Biochemist: A tyrosine stands out in this site on the RNA polymerase subunit sigma-24 from Bacillales, its ring lying among leucines and isoleucines. Our starting point is a 79-residue helical minibinder.

Target: MIKAIKDSIMLKKIKEKDIDAVLSWFEARKSKFYKIGWAYLKNHHDVEDVFHNTILKVHDHIDTLKQDRYFETWVTSIFINECRDIYRRNKRRQQENAIEGSEAGQHPSDRLDLLDALDQVDEKFREPILLKYIQGFSQEEIAGILGLPLGTVKSRIYRGLLILRKEYGGAGHDMQ

Starting binder: MSKSDEQTIKFVELMKRFENGEITQKEMGKEFEANFDGEEAYEIYQEYAEDFSDAAQQVMLLAIALALGESEEEEEESQ

Structure prediction before any mutation:
């Protein structure tokens, strides 16, 4: 309840073109968005670029938001599109240089978390799992964010979870 | 005390023990698998996990995701 009131006040300021309100909104949610950005990009500077670009686009395009209740999913859609754009740019650069920054998933860790486990999962399965479990969106919200039919979101989450279980479940192997 | 309250207490205690280094990730995963349903655990996680370190949160999310993958597999087989 108190969070919902603070979010409503913040959105009103954002609609009034208060850029500091946009910054504050992201600052309160930075950890979750950073995890999403990191899952795509594995590079601090690139994730910072996504934040900067997203903040500017929110500021510039807030007048296109149809209803206030869609603000978070709308912002997340912008953020995901920025991640995809930089990811594709980096992938082209790797292929041209024949130097692979395949350092994602190479981190020597004595722990395994969801982000690490998802490195072995195809991007199309990874995206909806990140949005559901790190951001906490419903499958309907994820369908809107990704521009996919609801059935496709459900199927991709299902298949992604099965891949994770096969790779890392109790019948799986030592992660070391 | 209700079953939901018992599960909440168990979940919070499990996260505390892992965060404090009292149990390993492997031990936490075994105890998680023995005591929790993935959907119920995720609901508790959403309410209480913010009080814990980011590392503990992300490790617990993997445990929850693996349990949910098991539930999806079982649901498909029963069809």
């Amino acid at each position: 309840m108190i969070k919902a009131i603070k979010d409503s006040i913040m959105l009103k300021k954002i609609k009034e073109k208060d850029i500091d309100a946009v910054l504050s909104w992201f600052e309160a949610r930075k950890s979750k968005f950073y995890k999403i950005g990191w899952a795509y990009l594995k590079n601090h500077h690139d994730v910072e670029d996504v934040f900067h670009n997203t903040i500017l686009k929110v500021h510039d395009h807030i007048d296109t938001l149809k209803q206030d209740r869609y603000f978070e999913t709308w912002v997340t859609s912008i953020f995901i599109n920025e991640c995809r754009d930089i990811y594709r740019r980096n992938k082209r650069r790797q292929q041209e240089n024949a130097i692979e920054g395949s350092e994602a998933g190479q981190h020597p860790s004595d722990r395994l978390d969801l982000l690490d486990a998802l490195d072995q999962v195809d991007e199309k399965f990874r995206e909806p799992i990140l949005l559901k479990y790190i951001q906490g969106f419903s499958q309907e919200e994820i369908a809107g964010i990704l521009g996919l039919p609801l059935g496709t979101v459900k199927s991709r989450i299902y298949r992604g979870l099965l891949i994770l279980r096969k790779e890392y479940g109790g019948a799986g192997h030592d992660m070391q | 005390m209700s079953k939901s309250d018992e599960q909440t207490i168990k979940f919070v205690e499990l996260m505390k023990r892992f965060e404090n280094g009292e149990i390993t990730q492997k031990e936490m995963g075994k105890e998680f698998e023995a005591n929790f349903d993935g959907e119920e655990a995720y609901e508790i996680y959403q309410e209480y996990a913010e009080d814990f370190s980011d590392a503990a949160q992300q490790v617990m999310l993997l445990a929850i995701a693996l349990a949910l993958g098991e539930s999806e597999e079982e649901e498909e087989e029963s069809q």

Structural biologist: The complexes are computed, and every effect on binding is inferred from those models, not measured.

Biochemist: What does Ala41Gly do in the binder's third helix?

Structural biologist: It is expected to enhance affinity, and becomes the running best. Neither residue keeps a steady hold on the target, so the contacts don't explain the gain.

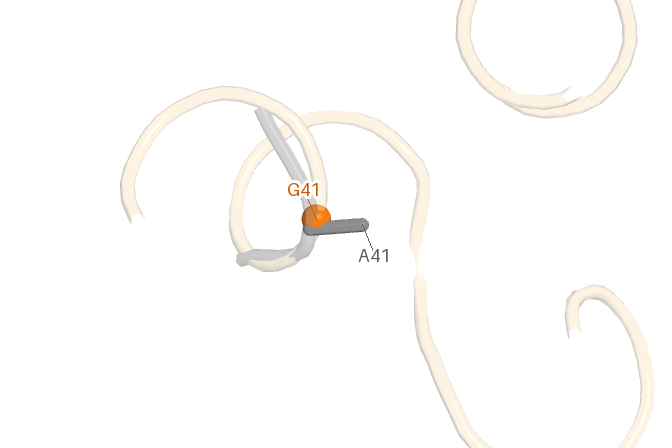
Ala41Gly has no target residue close enough to draw; close-ups show old side chains in gray, new ones in orange and target residues in blue. In every panel, a dashed line is a polar contact in that particular model; the text follows the consensus of the predictions, so the two can differ.

Biochemist: And Leu61Gln, in the fourth helix?

Structural biologist: The predicted effect is strongly negative. The leucine rests against the target's Leu114, while the glutamine variant has no reliable docked position. A polar amide probably suits this greasy surface poorly.

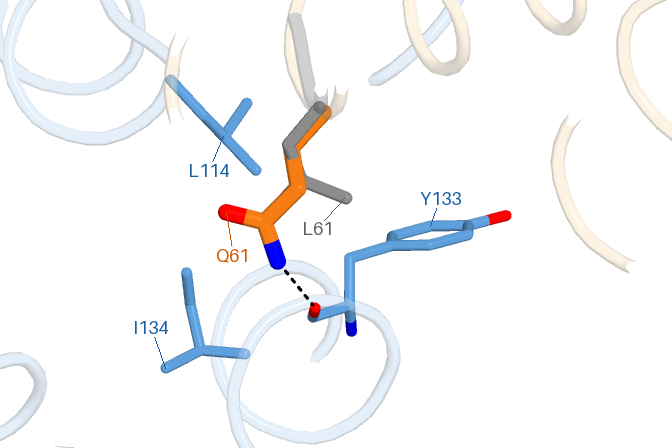
Leu61Gln with target Leu114, Tyr133 and Ile134.

Biochemist: What about Gln46Phe, in the third helix?

Structural biologist: It is predicted to bind far more weakly. The glutamine has no lasting target contact, yet with phenylalanine the complex cannot be modelled confidently. The ring might crowd its surroundings, but no lost contact accounts for the result.

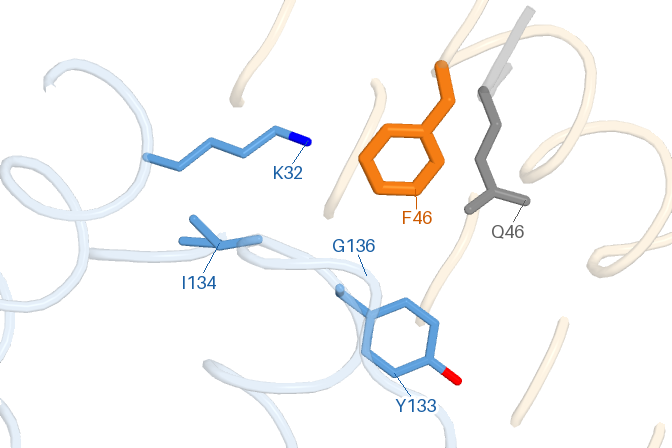
Gln46Phe with target Lys32, Tyr133, Ile134 and Gly136.

Biochemist: How does Gln25Val fare in the second helix?

Structural biologist: That replacement is expected to reduce affinity. Glutamine lies against the target's Arg111 and Met175 and hydrogen-bonds to the backbone of Leu112. Valine keeps only the Arg111 contact, suggesting that both reach and a polar tip matter here.

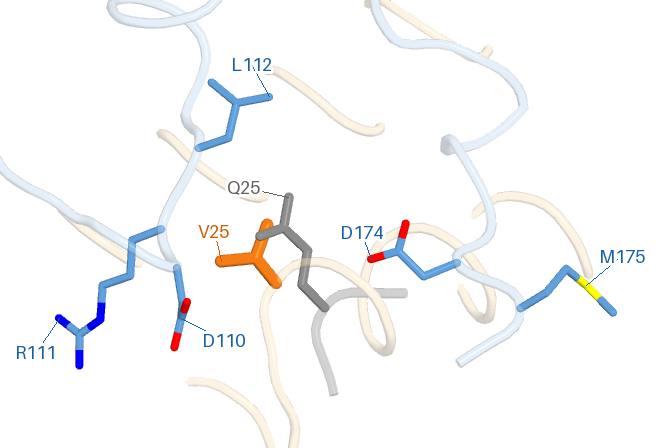
Gln25Val with target Arg111, Leu112 and Met175.

Biochemist: Take Leu66Val with Glu76Phe, both in the fourth helix.

Structural biologist: The pair is predicted to bind more weakly. Leu66 touches the target's Leu164 and Tyr168; the shorter valine keeps Tyr168 but trades Leu164 for Arg165. Phe76 meets target Tyr158, as the glutamate does. Elsewhere, binder Val59 gains contact with target Asp113, while binder Glu33 loses its salt bridge to Arg165. Either replacement could be responsible.

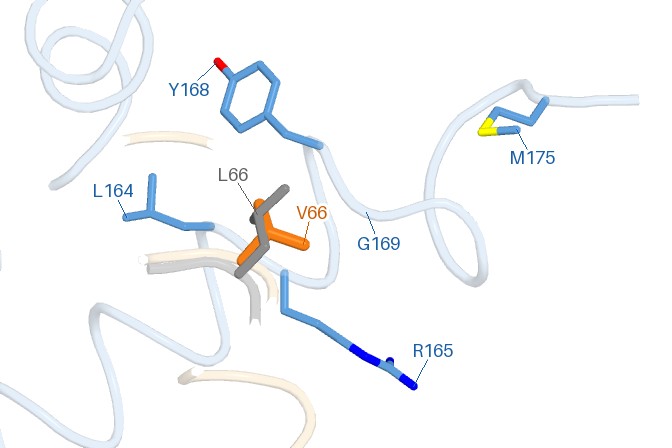
Leu66Val with target Leu164, Arg165 and Tyr168.

Biochemist: And Leu66Gln on its own?

Structural biologist: Expected affinity falls sharply, and the binder's placement becomes uncertain. Glutamine is about leucine's size, so the likely problem is putting a polar group against the target's Leu164 and Tyr168.

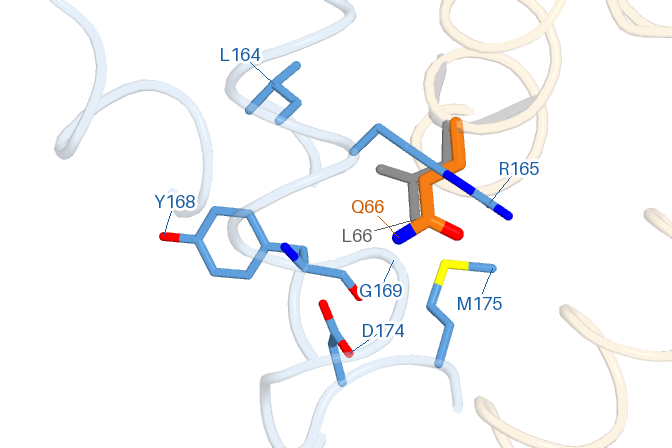
Leu66Gln, laid onto the earlier design's pose, with target Leu164, Arg165 and Tyr168.

Biochemist: What happens with Glu33Ile, in the second helix?

Structural biologist: The predicted effect is negative and large. Glutamate pairs with the target's Arg165, which isoleucine cannot do, and no dependable arrangement of the complex emerges. That salt bridge may help anchor this helix.

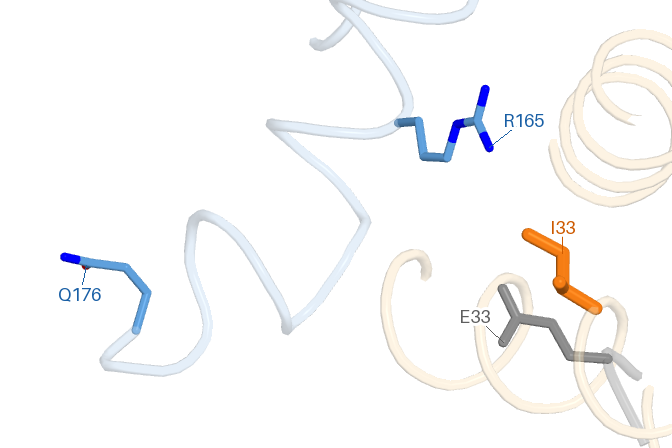
Glu33Ile with target Arg165 and Gln176.

Biochemist: How about Lys26Asn, in the second helix, together with Leu61Tyr?

Structural biologist: This variant is predicted to bind much more weakly. In the running best, Lys26 touches the target's Gln176 and Leu61 its Leu114; the variant has no convincing fit. Tyrosine may be too bulky or polar for the leucine's place, though its effect cannot be separated from the asparagine's.

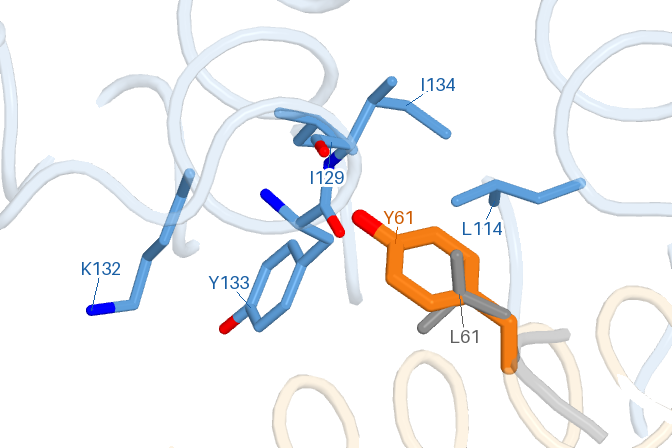
Leu61Tyr, laid onto the earlier design's pose, with target Leu114, Ile129 and Tyr133.

Biochemist: What does the charge reversal Glu70Lys do in the fourth helix?

Structural biologist: The predicted effect is positive, making this the running best. Glutamate forms a salt bridge with the target's Arg165; lysine still lies against that arginine but brings a like charge close. Binder Leu66 gains contact with target Gly169, and binder Gln25 loses contact with Arg111. These changes don't readily explain the gain, but this particular salt bridge appears dispensable.

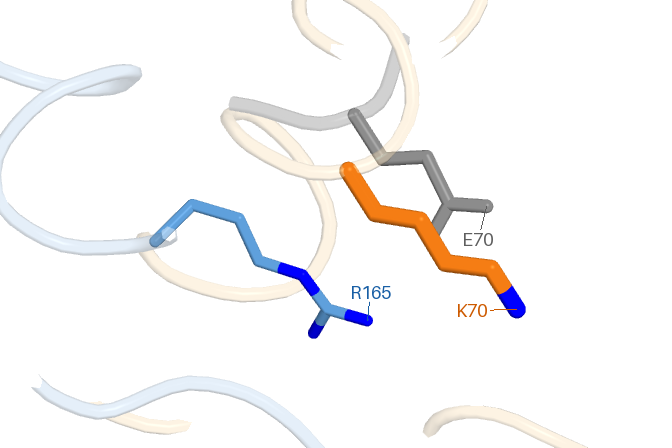
Glu70Lys with target Arg165.

Biochemist: And Leu62Tyr with Lys70Asn, in that same helix?

Structural biologist: Together they are expected to reduce affinity greatly. Tyr62 keeps the leucine's contacts with target Leu112, Asp113, Leu114 and Ala117, and adds Tyr168. Asn70 swaps the like-charge encounter for a hydrogen bond to Arg165. Both sound attractive, so the contacts don't explain the loss, and neither replacement can be singled out.

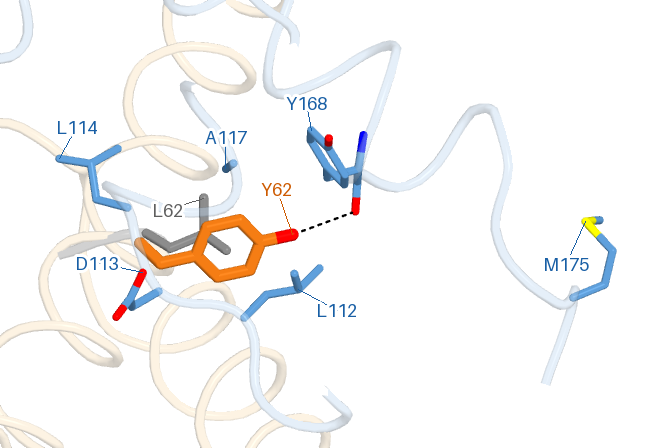
Leu62Tyr with target Leu112, Leu114, Ala117 and Tyr168.

Biochemist: What about an aromatic ring at position 33, with Glu33Phe?

Structural biologist: Much weaker binding is predicted. The salt bridge to the target's Arg165 goes, and the model again settles on no trustworthy orientation. Two differently shaped hydrophobic residues fare alike here, which points to the carboxylate as the useful feature.

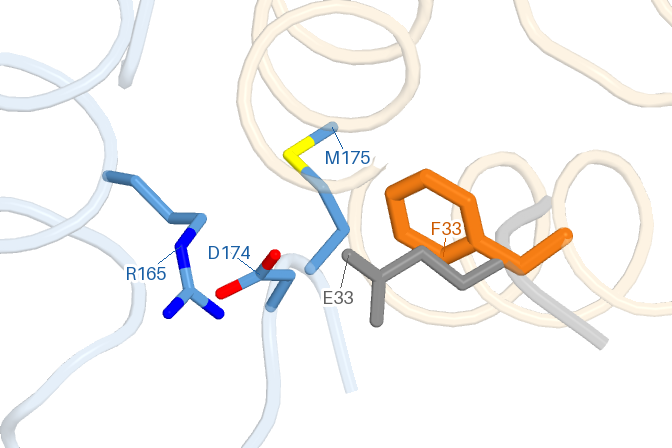
Glu33Phe with target Arg165, Asp174 and Met175.

Biochemist: Consider Gly29Ala in the second helix with Ala65Leu in the fourth.

Structural biologist: The variant is predicted to bind more tightly and becomes the running best. Ala65 only grazes the target's Leu114, Leu161 and Leu164, whereas leucine settles against Tyr133, Leu161 and Leu164, plausibly filling a hydrophobic hollow. Position 29 has no steady target contact either way, but alanine could stabilize its helix, so the credit stays with the pair. Binder Gln58 also exchanges a backbone-to-backbone bond with target Leu114 for side-chain hydrogen bonds to the backbone of Leu114 and Leu115. Binder Phe18 and Leu62 lose touch with target Arg111 and Asp113, respectively.

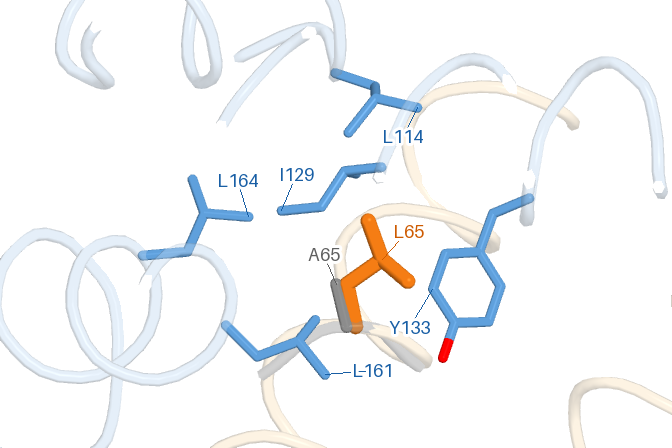
Ala65Leu with target Tyr133, Leu161 and Leu164.

Biochemist: And Lys3Val with Ser78Ala, near the binder's two ends?

Structural biologist: Predicted affinity is essentially unchanged, so the running best stays. Neither position engages the target consistently, before or after.

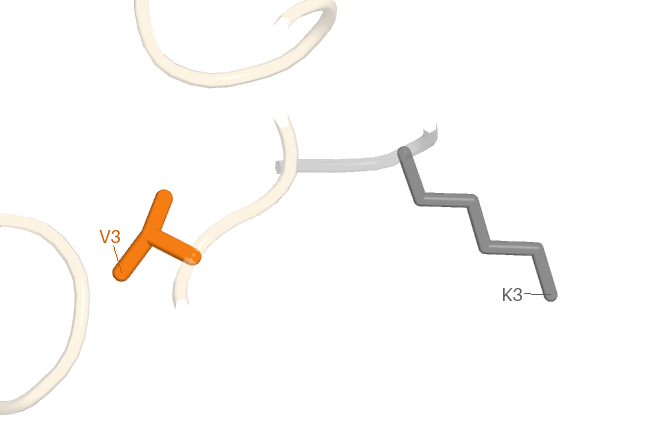
Lys3Val, with the old binder laid onto the new pose and no target residue close enough to draw.

Biochemist: What does Gln58Leu do in the fourth helix?

Structural biologist: The predicted effect is about neutral, and it is not kept. Leucine gives up the side-chain hydrogen bonds to the backbone of target Leu114 and Leu115, but touches Lys35, Asp113 and Leu115, and the backbone-to-backbone bond with Leu114 returns. Binder Phe18 regains target Arg111, binder Asp54 leans on Lys35, and binder Val59 shifts from Arg111 to Asp113. The new contacts may offset the lost ones.

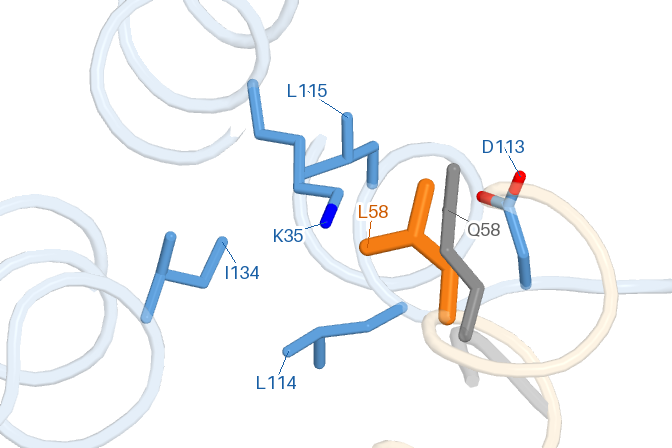
Gln58Leu with target Lys35, Asp113, Leu114 and Leu115.

Biochemist: And Asp54Glu, a helical turn earlier?

Structural biologist: It is expected to bind about as tightly, leaving the running best in place. The longer acid keeps the salt bridge to the target's Lys35 and also rests against it. Meanwhile binder Gln58 loses its hold on target Leu115, and binder Glu76 its hydrogen bond to target Tyr158. Either acid seems to serve.

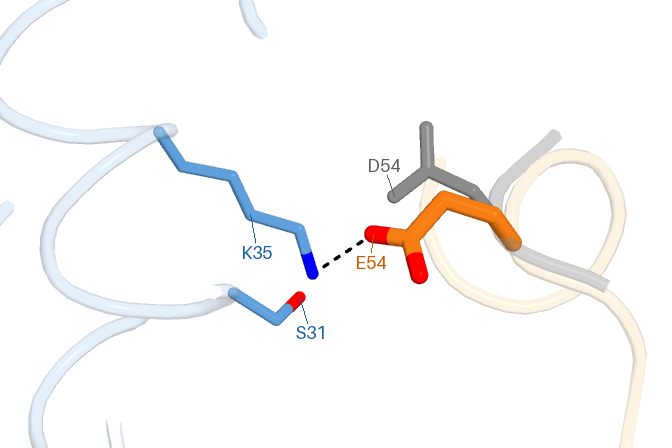
Asp54Glu with target Ser31 and Lys35.

Biochemist: Which design comes out best overall?

Structural biologist: The one carrying Gly29Ala, Ala41Gly, Ala65Leu and Glu70Lys. It has a confidently modelled interface and is predicted to bind far more tightly than the start.

Final binder: MSKSDEQTIKFVELMKRFENGEITQKEMAKEFEANFDGEEGYEIYQEYAEDFSDAAQQVMLLAILLALGKSEEEEEESQ

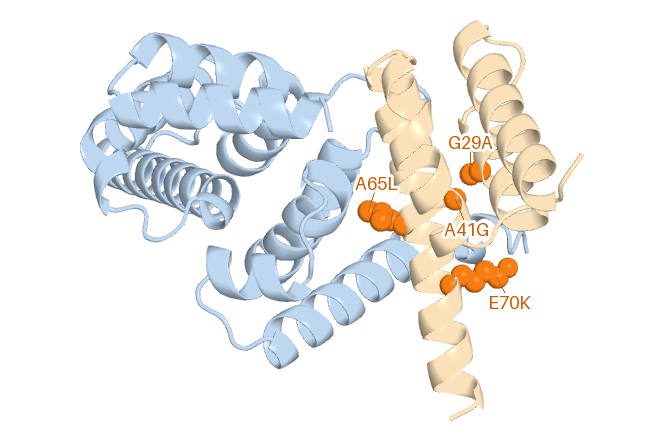
The final complex, with the target pale blue, the binder pale orange and side chains that differ from the start as orange spheres.

Biochemist: So what does this target want from a binder?

Structural biologist: The predictions favor a helix presenting leucines at binder positions 61, 62, 65, 66 and 68 to the hydrophobic surface formed by target Leu114, Tyr133, Leu161, Leu164 and Tyr168. Around that core, they favor Glu33 opposite the target's Arg165 and Gln25 reaching its Leu112 backbone. Either acid at 54 suits target Lys35, position 58 accepts glutamine or leucine, and lysine is preferred to glutamate at 70. Binder Tyr42, Glu73 and Glu76 add polar links to the target's Lys132–Tyr133 backbone, Arg165 and Tyr158, though none is varied alone.

They argue against glutamine at 61 or 66, hydrophobic residues at 33, valine at 25 and phenylalanine at 46. Tyrosine at 61 or 62 and valine at 66 also warrant caution, although each appears only alongside another replacement.